# A nanobody against a Katanobacteria PIN domain, mutation by mutation

The nanobody covers a mostly helical surface of its target, a PIN domain-containing protein from Katanobacteria. Aromatic and aliphatic side chains make up much of this face, alongside a histidine, lysines and glutamates. All the structures and binding effects described here come from computation, not experiment.

Target: MENESLLFDTSYIVSFCIVNDTNHVKAKELAEYLQTFSRKYTSNMVYAETATVLSQRLGKKEANILLDIFCQSGVVELFVDQPFHEMCKVEYSTWKNKNVSFIDMTSAILSRQEKIASIVSFDRHFIELGKKYGFKVIGI

Starting nanobody: EVKLVESGGGLVQPGGSLRLSCAASGSTSIFLFMGWYRQTPGKQRDLVADISSAGYTYYGDSVKGRFTISRDNTKNTVYLQMNSLKPEDTAVYYCYGNLGFFTAYWGQGTQVTVSS

Folding the sequences together gives this model.
């Protein structure tokens, strides 16, 4: 089945959590479809970015509640360890599109390494990454 | 077994008001979000209003200023106060709630008809 694996980008998680976010409605509509996927991932890099954004937008108490529930929703946190991080630095340094963040790069390379079929994001920069690293983008 | 039950639908004249209620049973946890979708025949469901457990609210553009969502977390109940109703508001209104990011529950729907 093509619905086997996902990696969540920060933009999806933030849009789901923040009711006035431009993509909130779209994030909510996608959730039922995303529930059908058997393997759901995020990364320690995405977690750190999401925690920062949610704390700034909603306050720390609400951000902690939402992050705990996200992590309990059957999502496995993949770890960018030191050797993986060094590999990402090399590939990031050669990637010419300035609008692709380092965290976006880590997600793309994780998807190749873990054979993750899709990344869930509202950021169009993932389309280009998907062509290089072999994943589809859900949300665009 | 988690169950959502809507009430308060019916027939109303244009310019009138209705109050929808949706009570959740079978859960000891508070829903992250509760809210209302509506659907007219042959069309996709539209998100009407959404409310977080902390009380942050969202309204669709077509209902802003006319509809008010609220919730009572002690009763696991969400309400939709619908004022200044228009024929375009005629639809089946579905209650929904999220216990987790990907765990959504739906009511059976309640008909709202706005007609002369």
């Amino acid at each position: 089945m093509e619905n086997e694996s996902l990696l969540f980008d920060t933009s999806y998680i933030v849009s789901f959590c923040i009711v006035n976010d431009t993509n909130h409605v779209k994030a909510k509509e996608l959730a039922e479809y995303l529930q059908t996927f058997s393997r759901k991932y995020t990364s320690n890099m995405v977690y750190a970015e999401t925690a920062t954004v949610l704390s700034q937008r909603l306050g720390k108490k609400e951000a902690n509640i939402l992050l705990d529930i996200f992590c309990q929703s059957g999502v496995v946190e993949l770890f960018v360890d030191q050797p993986f991080h060094e590999m990402c630095k090399v590939e990031y340094s050669t990637w010419k599109n300035k609008n692709v963040s380092f965290i976006d790069m880590t997600s793309a390379i994780l998807s190749r390494q873990e054979k993750i079929a899709s990344i869930v994001s509202f950021d169009r920069h993932f389309i280009e990454l998907g062509k290089k690293y072999g994943f589809k983008v859900i949300g665009i | 077994e988690v169950k959502l039950v809507e009430s308060g639908g019916g027939l109303v004249q244009p310019g009138g008001s209705l109050r929808l209620s949706c009570a959740a049973s079978g859960s000891t946890s508070i829903f992250l979000f509760m809210g209302w979708y509506r659907q007219t025949p042959g069309k996709q469901r539209d998100l009407v209003a959404d409310i977080s457990s902390a009380g942050y609210t969202y309204y669709g553009d077509s209902v802003k200023g006319r509809f008010t969502i609220s919730r009572d977390n002690t009763k696991n109940t969400v309400y939709l106060q619908m004022n200044s109703l228009k024929p375009e508001d005629t639809a089946v209104y579905y209650c929904y709630g999220n216990l987790g990011f990907f765990t959504a529950y739906w009511g059976q729907g309640t008909q709202v008809t706005v007609s002369s």

Numbering runs sequentially along each chain, without an antibody scheme. Each round mutates the best design so far, the incumbent, and is judged against it.

## Round 1: Asp50Gly

Asp50, in the binder's CDR2, hydrogen-bonds to target His24 and forms a salt bridge with target Lys28. In terms of predicted binding, Asp50Gly is a large step backward.

The variant cannot be placed reliably on the target, so there are no new contacts to read. Glycine removes the carboxylate and loosens the backbone, and either could contribute. Asp50 stays.

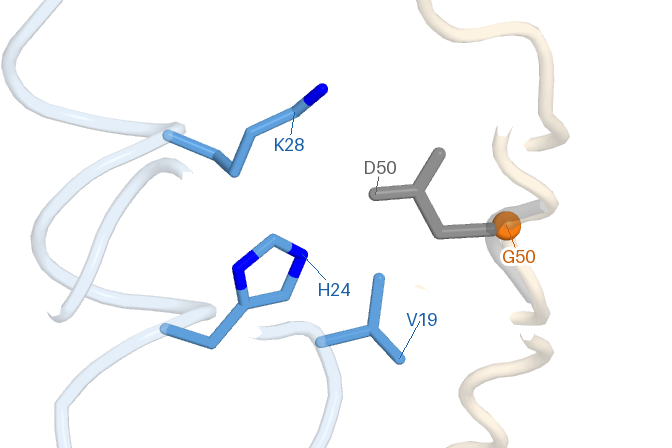
Asp50Gly laid onto the earlier design's pose, with the old side chain in gray, the new residue in orange and target Val19, His24 and Lys28 in blue. These views use one predicted model apiece and draw its polar contacts as dashes; the discussion ignores those that don't recur across predictions.

## Round 2: Phe33Ile

Phe33, in CDR1, rests against target Phe16, Cys17, Val19 and His24. The Phe33Ile variant is expected to be a worse binder.

Isoleucine still reaches target Phe16 and Val19 but loses Cys17 and His24. Elsewhere, binder Leu32 meets target Leu66 and binder Ser53 hydrogen-bonds to target Glu62, while binder Trp106 loses its bond to target Glu32. A branched aliphatic group probably covers this patch less well than a flat ring, and Phe33 is retained.

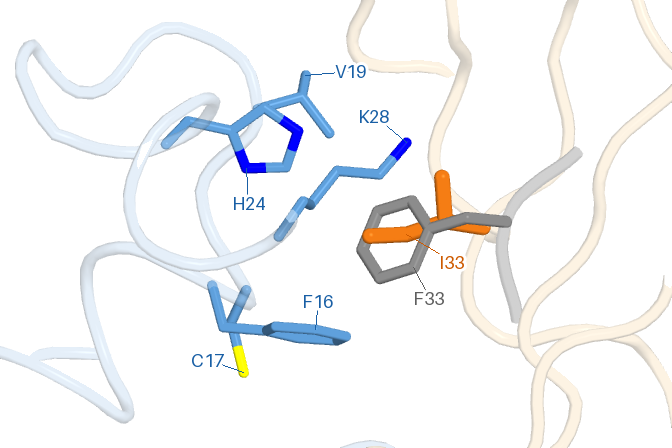
Phe33Ile beside target Phe16, Cys17, Val19, His24 and Lys28.

## Round 3: Asp50Asn

Asp50Asn puts an amide in place of the CDR2 carboxylate that engages target His24 and Lys28. The computed outcome for engagement of the target is a large loss.

Again, no trustworthy binding arrangement emerges. Asparagine keeps aspartate's size and can still hydrogen-bond, so taken with glycine, it points to the negative charge as what matters. The starting design remains the incumbent.

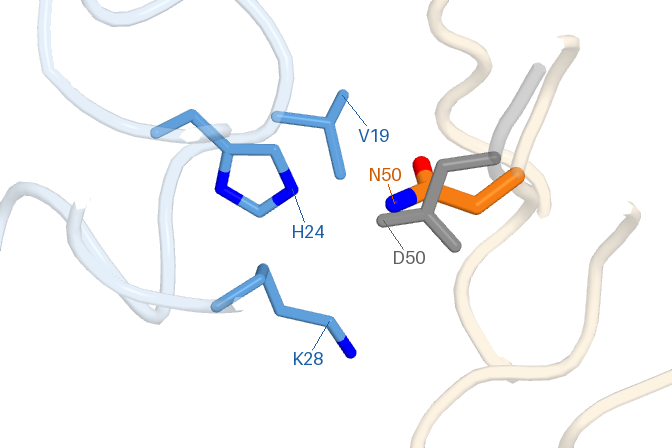
Asp50Asn with target Val19, His24 and Lys28.

## Round 4: Phe101Ile

Phe101, in CDR3, sits among target Ile13, Phe16, Cys17, Ile69 and Phe70. Phe101Ile is predicted to weaken binding.

Isoleucine holds on to Phe16 and Phe70 alone. It is still hydrophobic, but seems too short to span this site between the target's helices, and it is set aside.

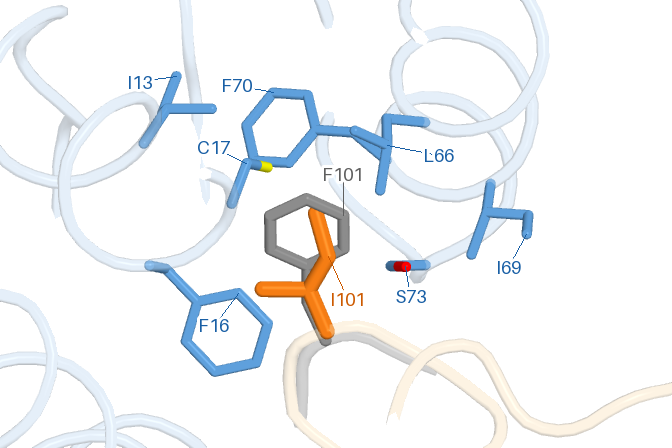
Phe101Ile among target Ile13, Phe16, Cys17, Leu66, Ile69, Phe70 and Ser73.

## Round 5: Leu32Lys

Leu32, in CDR1, leans on target Ile69. For the Leu32Lys variant, the modelled interface is weaker.

Lysine still lies against Ile69, and binder Phe33 adds target Leu66, so the contacts do not explain the loss. One possibility is the cost of bringing a charge up to a nonpolar surface. Leu32 stays.

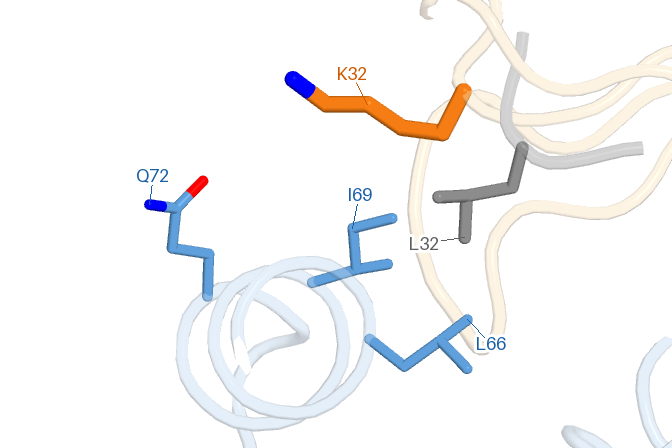
Leu32Lys near target Leu66, Ile69 and Gln72.

## Round 6: Ala104Val

Ala104, in CDR3, makes no consistent contact with the target. Versus the incumbent, Ala104Val is predicted to bind better.

Valine only grazes target Glu32, but binder Phe33 now reaches target Lys28, and binder Tyr56 reaches target Val19. The extra bulk may fill a gap and help the wider interface settle. Val104 is carried forward.

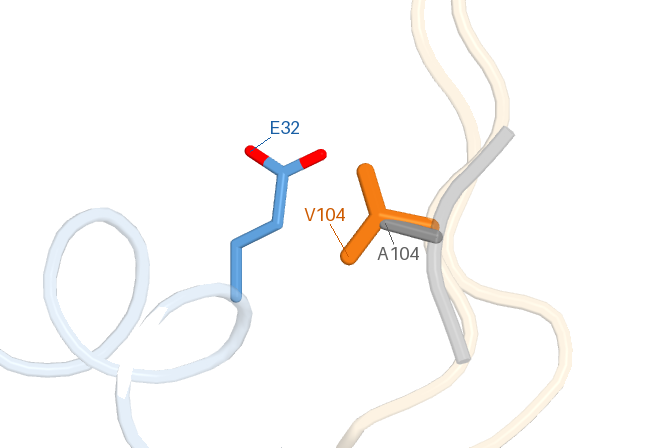
Ala104Val next to target Glu32.

## Round 7: Tyr56Ser

Tyr56, in CDR2, lies across target Val19 and Leu58. In terms of computed binding, Tyr56Ser is neither a clear gain nor a clear loss.

Serine keeps Val19 and gives up Leu58, which suggests that the ring's reach to Leu58 is worth little in this design. The incumbent keeps its tyrosine.

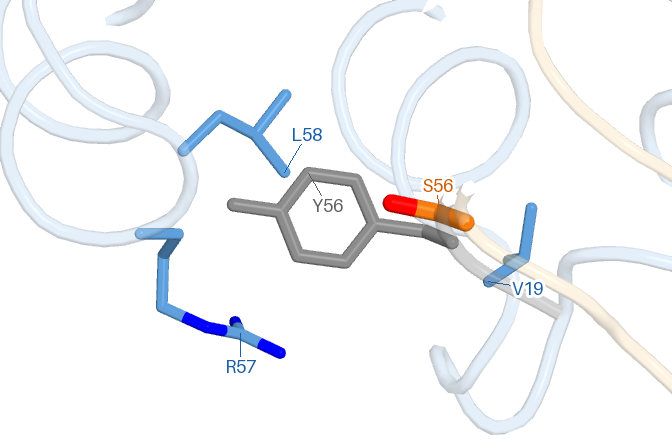
Tyr56Ser with target Val19, Arg57 and Leu58.

## Round 8: Phe101Ile

Phe101Ile is now tried with Val104 in place, where the binder's phenyl ring still contacts target Ile13, Phe16, Cys17, Ile69 and Phe70. The prediction is a worse binder.

Isoleucine again keeps only Phe16 and Phe70. Its CDR3 neighbour Phe102 gains contact with target Val75 but lets go of target Gln35, including a backbone hydrogen bond. Seeing the loss in both backgrounds supports the idea that isoleucine underfills the site. The mutation is dropped.

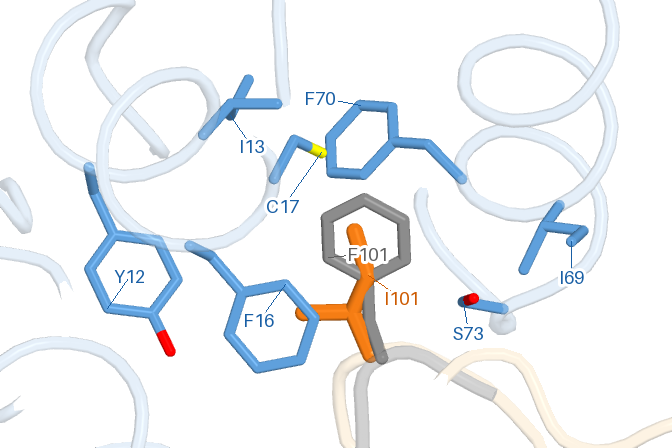
Phe101Ile among target Tyr12, Ile13, Phe16, Cys17, Ile69, Phe70 and Ser73.

## Round 9: Phe101Tyr

Phe101Tyr adds a hydroxyl to the same CDR3 ring, set among target Ile13, Phe16, Cys17, Ile69 and Phe70. The modelled outcome for binding is an improvement.

Tyrosine keeps these contacts except Ile13 and hydrogen-bonds to the backbone of target Leu66. Binder Tyr58 also picks up target His24. The likely advantage is that the ring still fills the hydrophobic site while the main chain supplies a partner for the hydroxyl. Tyr101 joins Val104 in the incumbent.

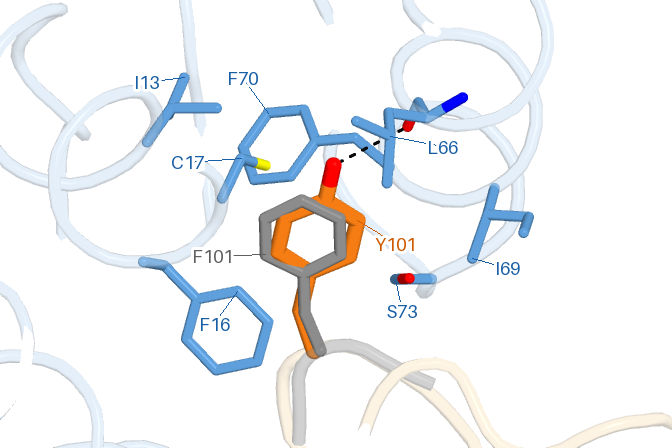
Phe101Tyr among target Ile13, Phe16, Cys17, Leu66, Ile69, Phe70 and Ser73.

## Round 10: Val104Ala

In this incumbent, CDR3's Val104 nestles against target Ala31 and Glu32. Val104Ala, which restores the starting residue, is predicted to weaken binding.

Alanine has no lasting contact with either. The reversion indicates that valine's extra methyl groups still contribute alongside Tyr101, so Val104 stays.

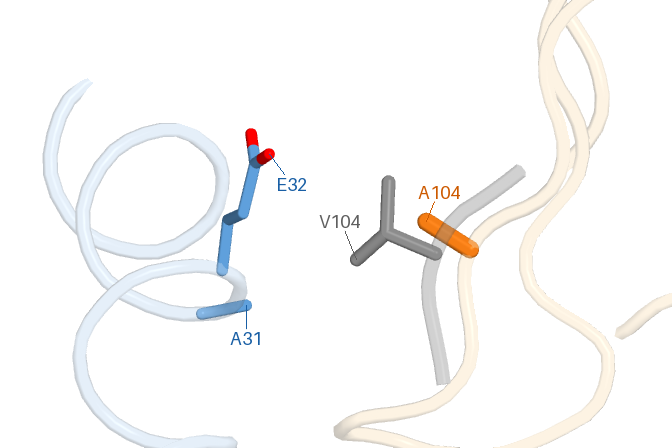
Val104Ala beside target Ala31 and Glu32.

## Round 11: Ser53Asn

Ser53, in CDR2, just brushes target Glu62. The Ser53Asn variant is computed to bind about as well as the incumbent.

Asparagine hydrogen-bonds to Glu62, while binder Val104 loses target Ala31. These changes may cancel, or the new bond may do little more than replace one to water. Ser53 is retained.

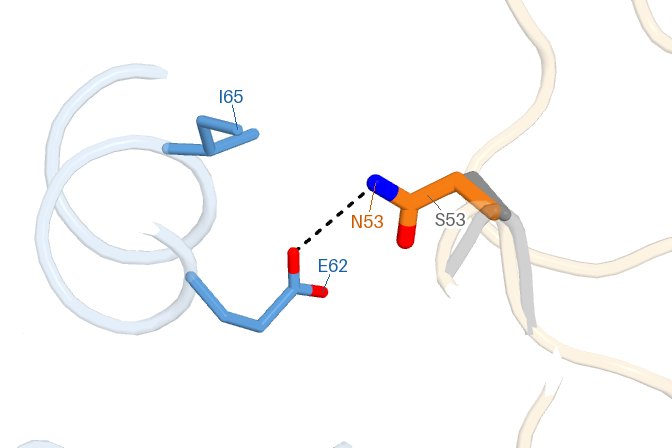
Ser53Asn near target Glu62 and Ile65.

## Round 12: Phe33Asp

CDR1's Phe33 now covers target Phe16, Cys17, Val19, His24 and Lys28. Versus the incumbent, Phe33Asp is predicted to bind far worse.

Aspartate forms a salt bridge with Lys28, but the ring's packing is gone, and binder Asp50 loses its bonds to target His24 and Lys28. Nonpolar contacts shuffle as well, with target Val19 passing from binder Tyr56 to Tyr58. The new carboxylate probably competes with Asp50 for the lysine while leaving a hydrophobic patch poorly covered. Phe33 stays.

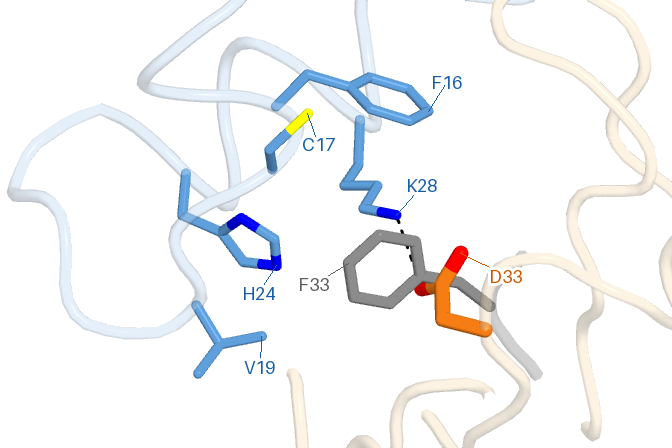
Phe33Asp beside target Phe16, Cys17, Val19, His24 and Lys28.

## Round 13: Tyr101Met

CDR3's Tyr101 contacts target Phe16, Cys17, Ile69 and Phe70 and bonds to the backbone of target Leu66. For predicted binding, Tyr101Met is a step backward.

Methionine touches target Tyr12, Ile13, Phe16 and Phe70 and makes a backbone hydrogen bond to target Ser73, while binder Leu32 adds target Phe16 and Leu66. These gains apparently cannot make up for the rigid ring and its hydroxyl bond. The incumbent keeps Tyr101.

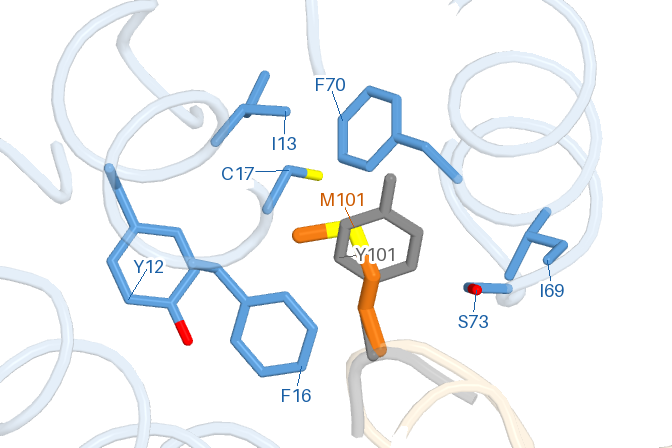
Tyr101Met among target Tyr12, Ile13, Phe16, Cys17, Ile69, Phe70 and Ser73.

## Round 14: Tyr56Val

Tyr56Val replaces the CDR2 ring that spans target Val19 and Leu58. The variant is expected to be a worse binder.

Valine keeps only Val19, and binder Tyr58 loses target His24. Serine also gave up Leu58 without evident cost, so that contact alone is a poor explanation. Valine's branching may disturb Tyr58, though the two mutations are tested on different incumbents. Tyr56 stays.

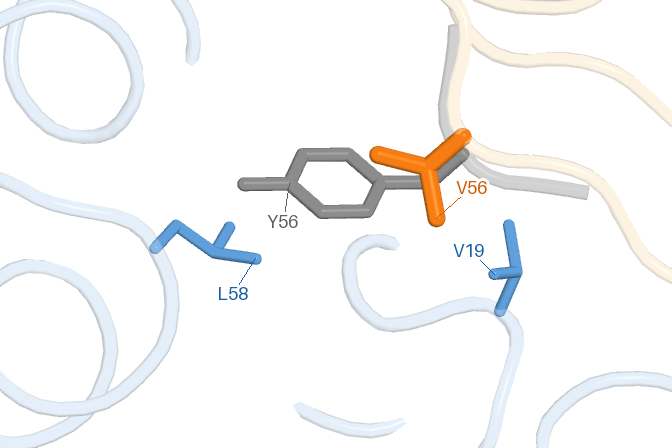
Tyr56Val with target Val19 and Leu58.

## Round 15: Gly100Asn

Gly100, in CDR3, makes only glancing contact with target Phe16 and Ile69. The computed effect of Gly100Asn on engagement of the target is an improvement.

Asparagine settles against target Ser73. Binder Tyr101 regains target Ile13 and adds a backbone hydrogen bond to target Tyr12, and binder Leu32 reaches target Phe16. In exchange, binder Phe102 releases target Phe70 and Gln35, including its backbone bond to the latter. Replacing glycine may steady the loop in a shape that seats Tyr101 better. Asn100 is kept.

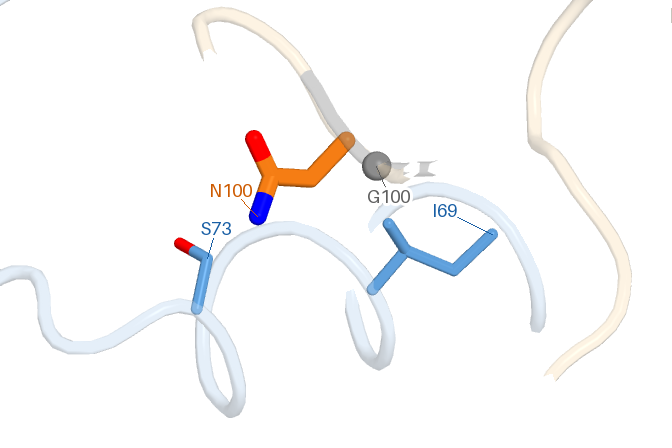
Gly100Asn near target Ile69 and Ser73.

## Gly100Asn + Phe101Tyr + Ala104Val

The best design overall carries these three CDR3 mutations and is predicted to bind far better than the start, with a confidently modelled interface.

Final nanobody: EVKLVESGGGLVQPGGSLRLSCAASGSTSIFLFMGWYRQTPGKQRDLVADISSAGYTYYGDSVKGRFTISRDNTKNTVYLQMNSLKPEDTAVYYCYGNLNYFTVYWGQGTQVTVSS

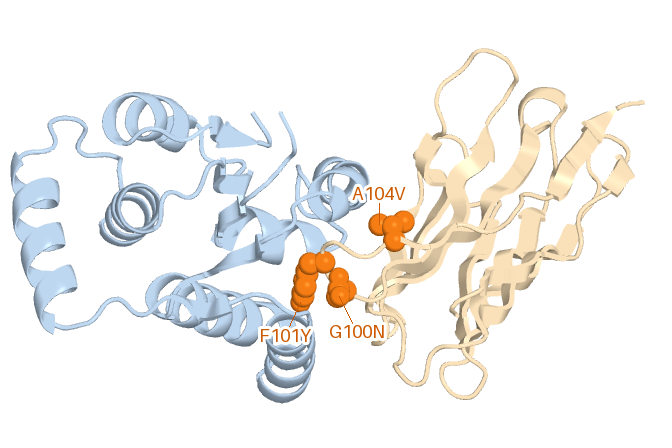
The whole final complex, with the target in pale blue, the binder in pale orange and the side chains from Gly100Asn + Phe101Tyr + Ala104Val as orange spheres.

## What this target wants from a binder

The predictions favor aromatic rings over the hydrophobic surface around target Phe16: phenylalanine at binder position 33, and tyrosine at 101, where it can also bond to the target's backbone. They strongly favor aspartate at binder position 50, facing target His24 and Lys28. Around this core, the binder does better with valine than alanine at 104, asparagine than glycine at 100, and leucine than lysine at 32.

Binder position 53 accepts serine or asparagine, and 56 accepts tyrosine or serine but fares worse with valine. Binder Tyr96 and Asn98 also bond to target Lys28, and binder Phe102 covers the patch around target Phe8 and Leu34, but their importance is untested.

On these predictions, the changes to avoid are neutralizing binder Asp50, trading the rings at 33 and 101 for nonaromatic side chains, and putting charge against the hydrophobic surface, even where it offers a new salt bridge.